Designing a nanobody against a loop-rich site on a PAAR domain-containing protein

This site on a PAAR domain-containing protein poses a mixed chemical problem. Much of it is loop, with greasy side chains lying among arginines, an aspartate and exposed backbone. A binder has to cover nonpolar surface while finding partners for any polar groups it takes out of water.

The target sequence is: MPAPIRLGDPTTGGGRVISARLGNFATIDGKPVVVRGDRANCQRHHGIFAFLEADDSSTFDDLGIVLQGHRLACGCHALSTLGASFDVTPTAPHAGGVAVAACGRPAV

The starting binder, a 113-residue nanobody, is: QVQLVESGGGLVQPGRSLRLSCAASGYDDDFILMAWYRQAPGKQRELVASILTSGRINYADSVKGRFTISRDNGKNTVYLQMNSLKPEDTAVYYCNVNAEGYWGQGTQVTVSS

A model of the two together, with the target as the first chain:
């Protein structure tokens, strides 16, 4: 499974992810995950664009989690700071920023 | 661009109540997450309460049982009912949507005898 995108992750367009609609209800290593409709700025395309793609098999409140390779409306995508070695398998939503076993090693 | 307007702060005696409001506007996005933060002098900004459109709610331990977050999804407005106010609650209160980096001017809450 590709690594999840988190708030603040860089994009291929020279920008960063600037929203996380789930906030601290869904986090990995203390940073919120990103869902369809969340936004990133893009220097290449001179604007703010929403993620149009997400993993519909990995949802929280029916919102698909954005993974590396999922595209913004401008055609760019975000680059996960978790790296390819993490294996994220969310099993339940949690309040208060409890991380789902994001890296295959329990951090909490 | 998003605009956040906080209101309802003031000077109150300990044990009293205040109700904060925040109107969010500026684009046609869904404000799925709405939250209140506060920042006291010399301290870092901290999360007070958050609420999703789904109705999930989270509170900081220091305010549980005293504060109630609510929202009006039709008006993109979030509220914070603050009961049993303590001097430790003195801070500038900010609202936030979707964990974005946009902040308003905030509203000052001062609890002092």
């Amino acid at each position: 499974m590709p690594a999840p995108i988190r708030l603040g992750d860089p994009t291929t367009g020279g920008g960063r992810v600037i929203s996380a609609r789930l906030g601290n209800f869904a986090t990995i290593d203390g940073k919120p995950v990103v869902v369809r409709g969340d936004r990133a700025n893009c220097q290449r395309h001179h604007g703010i664009f929403a993620f149009l793609e997400a993993d519909d098999s990995s949802t929280f409140d029916d919102l698909g989690i954005v993974l590396q390779g999922h595209r913004l409306a401008c055609g760019c995508h975000a680059l996960s700071t978790l790296g390819a070695s993490f294996d994220v398998t969310p099993t339940a939503p949690h309040a208060g920023g409890v991380a789902v076993a994001a890296c295959g090693r329990p951090a909490v | 661009q998003v605009q956040l307007v906080e209101s309802g702060g003031g000077l109150v005696q300990p044990g009293r109540s205040l109700r904060l409001s925040c109107a969010a506007s500026g684009y046609d996005d869904d404000f799925i997450l709405m939250a209140w933060y506060r920042q006291a002098p010399g301290k870092q900004r901290e999360l007070v309460a958050s609420i999703l459109t789904s109705g999930r709610i989270n509170y900081a331990d220091s305010v549980k049982g005293r504060f109630t977050i609510s929202r009006d999804n039709g008006k993109n407005t979030v509220y914070l009912q603050m009961n049993s106010l303590k001097p430790e609650d003195t801070a500038v209160y900010y609202c936030n949507v979707n964990a974005e980096g946009y902040w308003g001017q905030g509203t000052q809450v001062t609890v002092s005898s």

All structures and binding outcomes here are computed, not measured. Numbering runs sequentially along each chain and follows no antibody scheme. Each variant is made from the template, meaning the best design so far, and every replacement is in the binder.

Variant 1 is S to V at position 50, a CDR2 serine that only grazes target F25. Against the template, it likely loses heavily on binding. The model finds no reliable placement for the binder, so there are no new contacts to read. Valine's branched side chain may need more room than this spot offers.

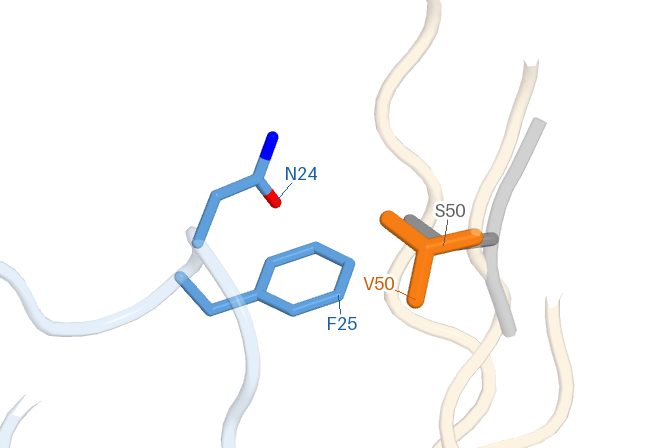
S to V at position 50 is shown near target N24 and F25, with the old side chain gray, the new one orange and target residues blue. In every panel, a dashed line is a polar contact in that particular model; some don't hold up in repeat predictions, and the text doesn't count them.

Variant 2 combines D to E at position 29 in CDR1 with L to P at position 52 in CDR2. The aspartate forms salt bridges with target R21 and R39, and the leucine rests on target L22 and F25. Predicted affinity is greatly lowered, and no dependable complex emerges. Proline could remove hydrophobic contact and distort CDR2, but the two replacements are not tested separately.

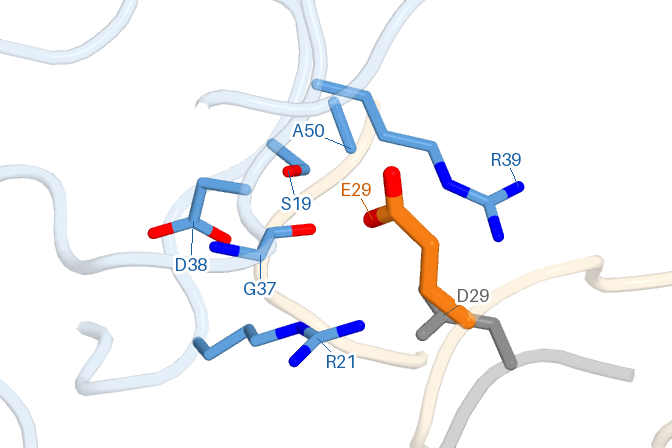
D to E at position 29 is overlaid on the template's pose, near target R21, D38 and R39.

Variant 3 is N to K at position 58, where the CDR2 asparagine lies against target F25. This is expected to leave the binder better able to bind. The lysine keeps that contact and adds a hydrogen bond to the backbone of target N24, probably because its long chain can run past the ring and deliver an amine beyond it. Binder S50 now hydrogen bonds to target N24 and meets target F25, while the salt bridge to target R39 passes from binder D29 to D28. The lysine is carried forward.

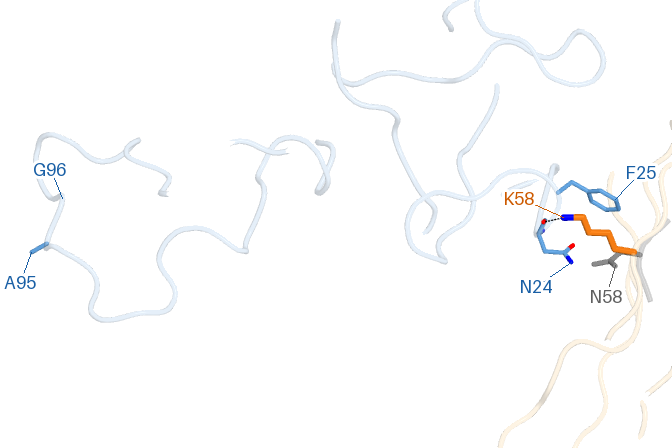
N to K at position 58 is shown with target N24 and F25.

Variant 4 is G to P at position 101, a CDR3 glycine with no consistent target contact. The computed verdict is that it stabilizes binding. The proline sits against target I18, although binder D28 loses its salt bridge to target R39. Added nonpolar contact and a stiffer loop are both plausible reasons for the gain. This variant becomes the template.

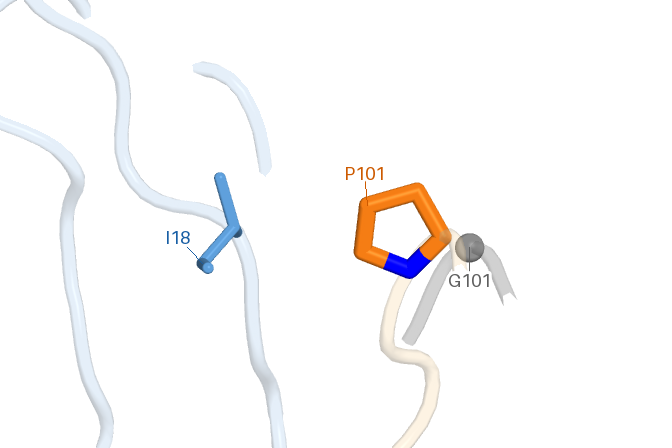
G to P at position 101 is shown with target I18.

Variant 5 pairs S to P at position 50 with N to Y at position 98. The serine engages target N24 and F25, while the CDR3 asparagine touches target R21 and bonds backbone to backbone with target A20. Predicted affinity is far lower than the template's. Proline keeps the ring contact without the hydrogen bond, and tyrosine hardly reaches target A20. Binder residues 99 to 101 also let go of target I18, S19 and A20. This suggests that CDR3 peels away, which new contacts at binder L33 and S54 do not offset.

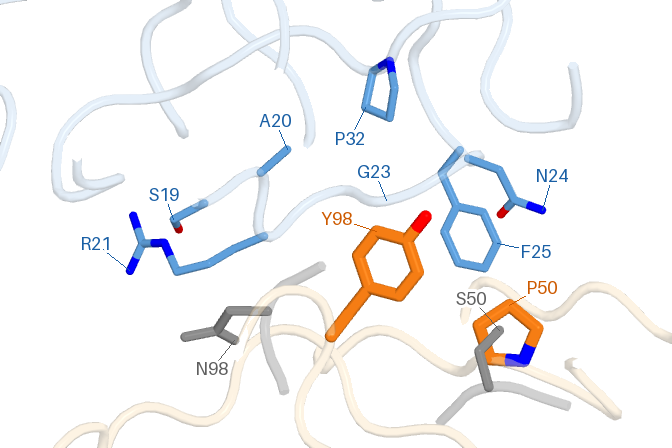
S to P at position 50 and N to Y at position 98 are shown with target A20, R21, N24 and F25.

Variant 6 is N to Q at position 98, again replacing the asparagine beside target A20 and R21. Under this replacement, modelled affinity holds about steady. Glutamine makes the same contacts, as is reasonable for a similar amide at a position that hydrogen bonds through its main chain. The template keeps asparagine.

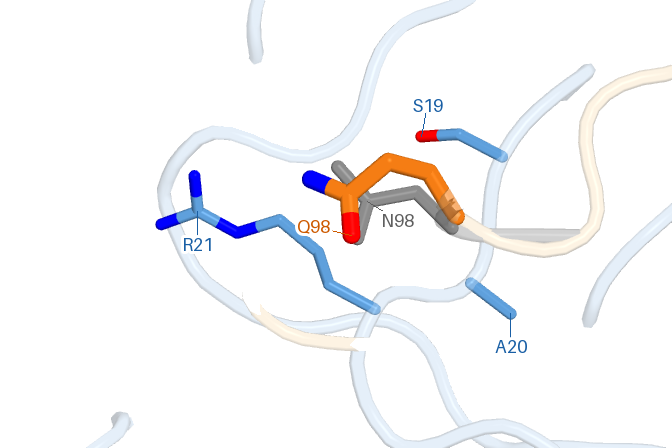
N to Q at position 98 is shown with target S19, A20 and R21.

Variant 7 makes I to W at position 51 and I to Y at position 57. Both CDR2 isoleucines merely brush target F25. The pair likely loses to the template by a wide margin. No trustworthy binding pose is found. The isoleucines may help support CDR2 in a way that one or both bulky rings disturb.

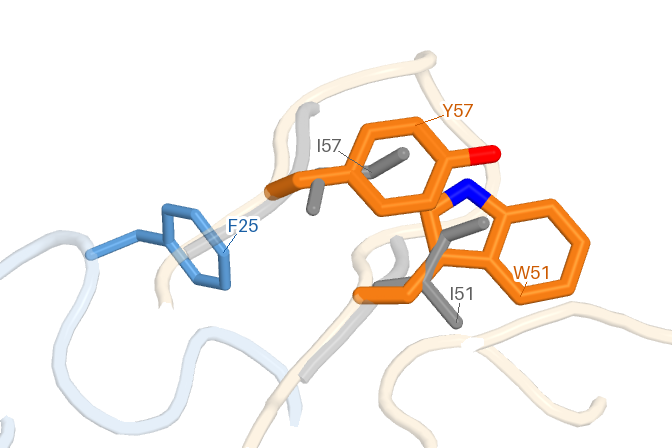
I to W at position 51 and I to Y at position 57 are shown with target F25.

Variant 8 joins S to R at position 54 with I to W at position 57. The CDR2 serine hydrogen bonds to target D61, and the isoleucine skims target F25. Relative to the template, predicted affinity is sharply lowered. The arginine lies against target D61 and forms a salt bridge with target D62, but the serine's hydrogen bond is gone and binder L33 leaves target R21. A new salt bridge thus guarantees nothing, though the cost could come from either replacement.

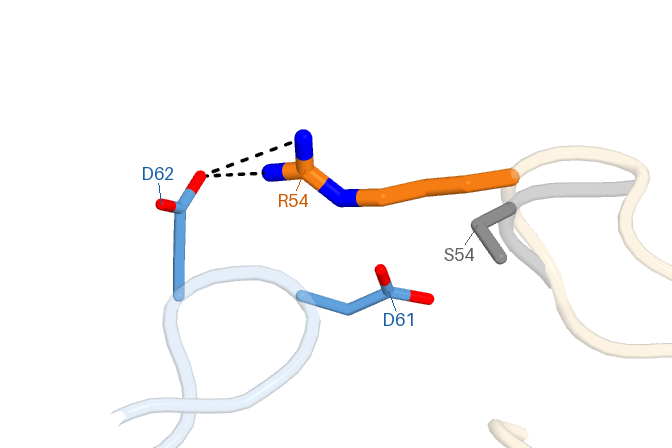
S to R at position 54 is shown with target D61 and D62.

Variant 9 has I to Q at position 32 and I to P at position 51. The first isoleucine, in CDR1, leans on target R21, and the second scarcely meets target F25. The binder is predicted to be much less able to bind, and it cannot be placed with confidence. Proline may disrupt the backbone leading into CDR2, or glutamine may cover the arginine's hydrocarbon stem poorly.

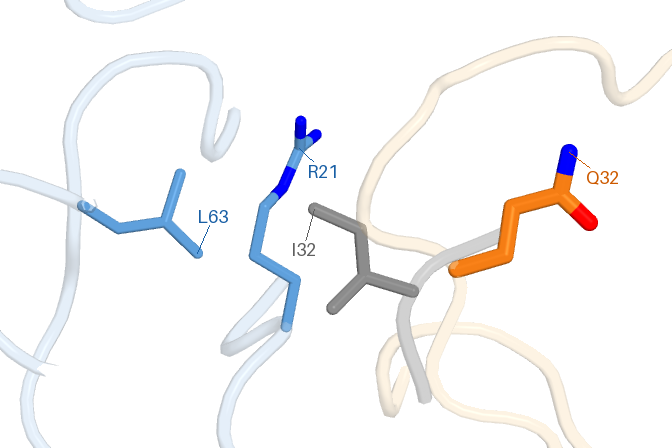
I to Q at position 32 is overlaid on the template's pose, near target R21 and L63.

Variant 10 combines L to T at position 33 with N to Y at position 98. The CDR1 leucine touches target R21 and F25, and the asparagine meets target A20 and R21. The combination is computed to be strongly destabilizing for binding. Yet threonine hydrogen bonds to the backbone of target R21 and L22, tyrosine bonds to target N24, and binder E100 gains a backbone bond with target I18. Meanwhile, CDR2 loses its contacts with target L22 and F60 and its serine's bond to target D61. Those losses may outweigh the new bonds, which must also pay for displacing water.

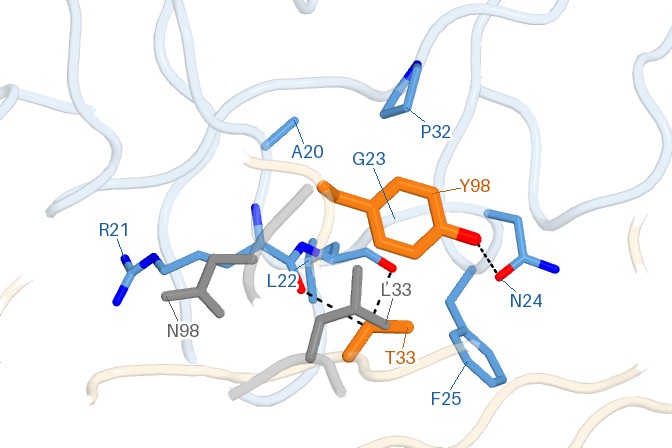
L to T at position 33 and N to Y at position 98 are shown along target A20 through F25.

Variant 11 is S to A at position 50, where the serine bonds to target N24 and touches target F25. Predicted affinity is similar to the template's. Alanine keeps the ring contact and gives up the hydrogen bond. Taken with the valine result, this suggests that small size matters more here than the hydroxyl. Serine stays in the template.

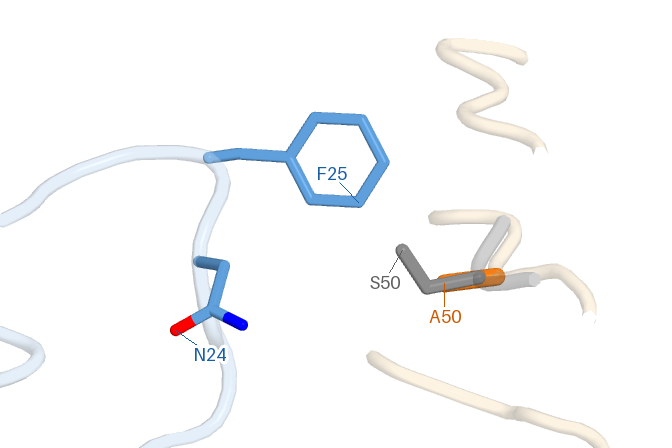
S to A at position 50 is shown with target N24 and F25.

Variant 12 makes L to Y at position 52 and I to R at position 57. The leucine covers target L22 and F25, and the isoleucine is at the fringe of that same ring. Modelled affinity goes down steeply, with no convincing pose to explain why. Tyrosine might crowd the leucine's space, or arginine might unsettle the loop.

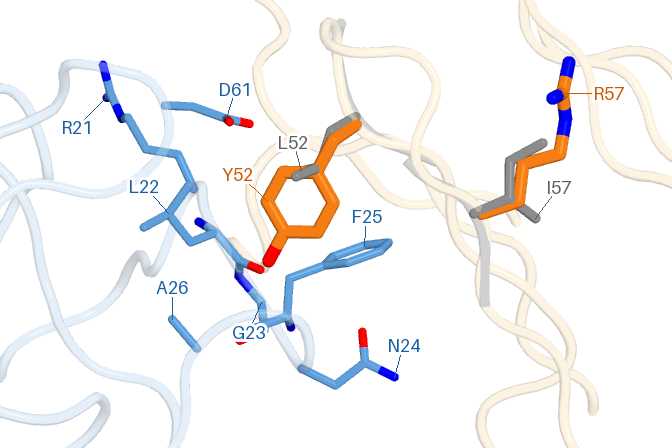
L to Y at position 52 and I to R at position 57 are overlaid on the template's pose, near target L22, F25 and D61.

Variant 13 is R to N at position 56. This CDR2 arginine lies across target F25, F60 and D61 and forms a salt bridge with the aspartate. Against the template, the variant likely loses on binding. Asparagine reaches only target F25, and binder S50 slips off that ring. The arginine's length and positive charge both appear useful for spanning this aromatic and acidic patch.

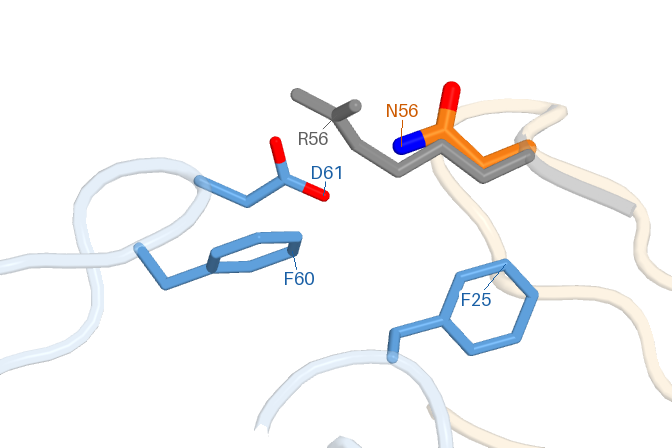
R to N at position 56 is shown with target F25, F60 and D61.

Variant 14 pairs R to T at position 56 with I to T at position 57, replacing the same spanning arginine and its neighbor at the edge of target F25. Expected affinity is greatly lowered. Threonine 56 retains only target F25, and threonine 57 remains marginal. Farther off, binder Y27 leaves target R39, and binder N98 and A99 lose their backbone bond and packing, respectively, with target A20. Changes in CDR2 may therefore shift how the whole binder sits.

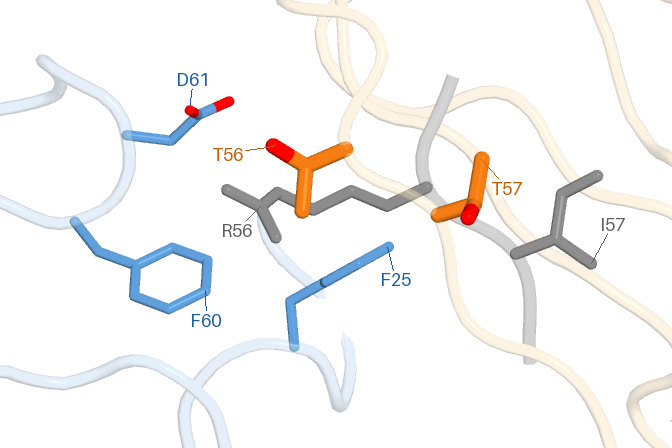
R to T at position 56 and I to T at position 57 are shown with target F25, F60 and D61.

Variant 15 combines D to H at position 29 with L to Y at position 33. The aspartate has a salt bridge to target R21, and the leucine touches target R21 and F25. This is predicted to leave the binder better able to bind. Tyrosine lies along target R21, L22, G23 and F25 and hydrogen bonds to target N24. Histidine only grazes target R39, and binder Y27 and A99 lose their contacts with target R39 and A20, respectively. A broad ring with a polar tip seems well suited to this loop, although neither replacement is isolated. Both enter the template.

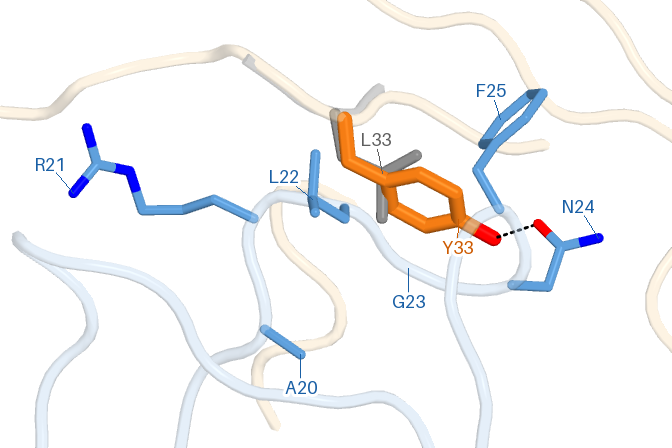
L to Y at position 33 is shown along target A20 through F25.

Variant 16 has Y to R at position 33 and E to D at position 100. The tyrosine spans target R21 through F25, while the CDR3 glutamate touches target S19 and forms a salt bridge with target R39. The predicted effect on binding is strongly destabilizing. Arginine holds only target N24 and F25, and the shorter aspartate loses the salt bridge and nearly loses target S19. CDR3 also gives up target I18 and the backbone bond to target A20, although binder L52 gains target F60. Poorer loop coverage and shorter reach could both contribute.

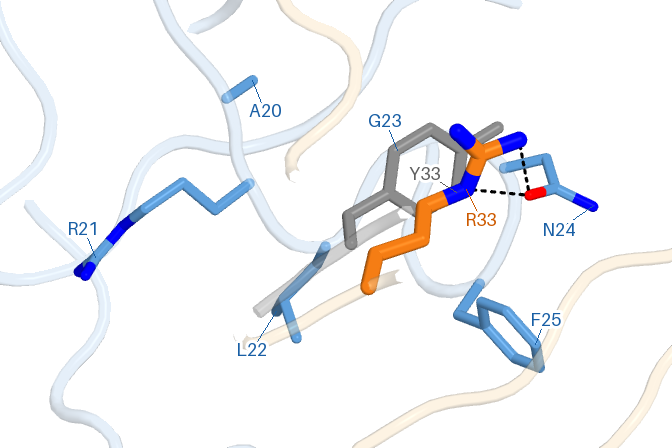
Y to R at position 33 is shown along target A20 through F25.

Variant 17 joins H to E at position 29 with S to M at position 50. The histidine brushes target R39, and the serine engages target N24 and F25. Computed affinity is far lower than the template's. Glutamate gains a salt bridge to target R39 and methionine touches both of the serine's partners, but binder K58 loses its bond to the backbone of target N24. Crowding at position 50 would fit the earlier variants, though the glutamate cannot be ruled out.

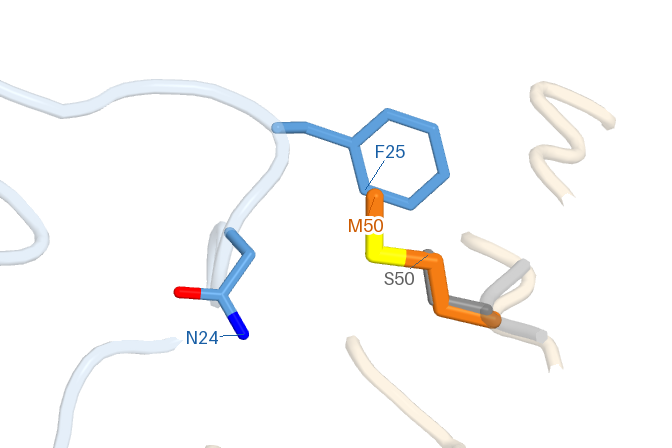
S to M at position 50 is shown with target N24 and F25.

Variant 18 is K to R at position 58, where the lysine rests on target F25 and bonds to the backbone of target N24. Predicted affinity holds roughly steady. Arginine makes the same contacts, presumably because it too is a long chain ending in a hydrogen bond donor, and binder A99 regains target A20. The template keeps lysine.

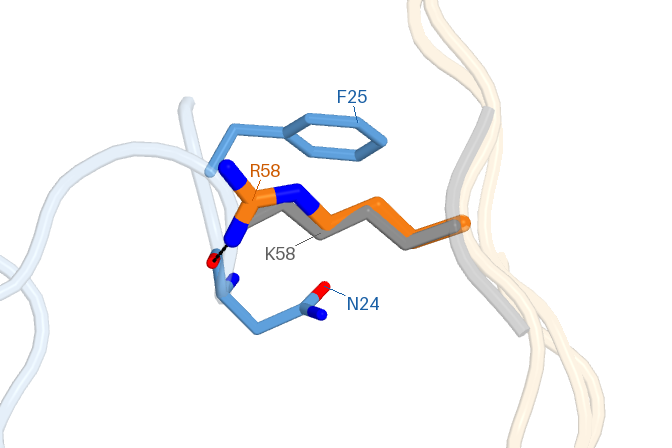
K to R at position 58 is shown with target N24 and F25.

The best design overall is variant 15, which carries D to H at position 29, L to Y at position 33, N to K at position 58 and G to P at position 101. It is predicted to bind far better than the start, and its interface is modelled with confidence.

Its sequence is: QVQLVESGGGLVQPGRSLRLSCAASGYDHDFIYMAWYRQAPGKQRELVASILTSGRIKYADSVKGRFTISRDNGKNTVYLQMNSLKPEDTAVYYCNVNAEPYWGQGTQVTVSS

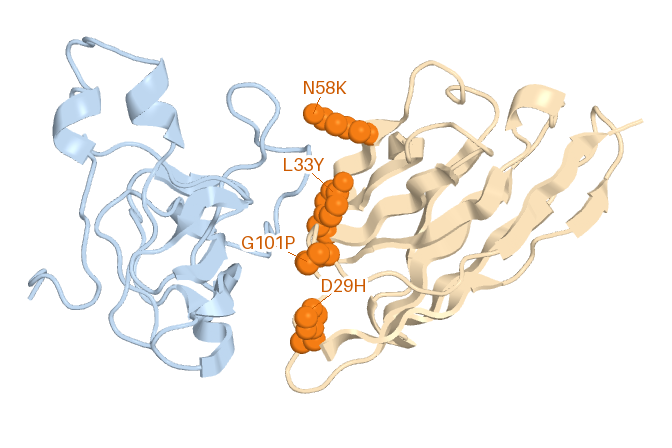
The whole final complex is shown with the target pale blue, the binder pale orange and the side chains that differ from the start as orange spheres.

For this target, the predictions favor a binder that follows the stretch from target I18 to F25 and surrounds the phenylalanine. In CDR2, that means a small serine or alanine at 50, leucine retained at 52, arginine at 56 to reach target F60 and D61, and lysine or arginine at 58 to reach the backbone of target N24. Binder S54 adds a hydrogen bond to target D61. In CDR1, the favored design has isoleucine at 32 against target R21 and tyrosine at 33 along the loop, the latter tested only alongside histidine at 29. In CDR3, asparagine or glutamine at 98 preserves the backbone pairing with target A20, glutamate at 100 reaches target R39, and proline at 101 covers target I18.

The predictions argue most directly against valine at 50 and against shortening the arginine at 56 to a neutral side chain. Paired replacements also counsel caution with methionine at 50, proline at 50 to 52, tyrosine at 98 and changes to the isoleucines at 51 and 57. Extra salt bridges or hydrogen bonds are not favored when they come at the cost of CDR2's fit around target F25 and D61.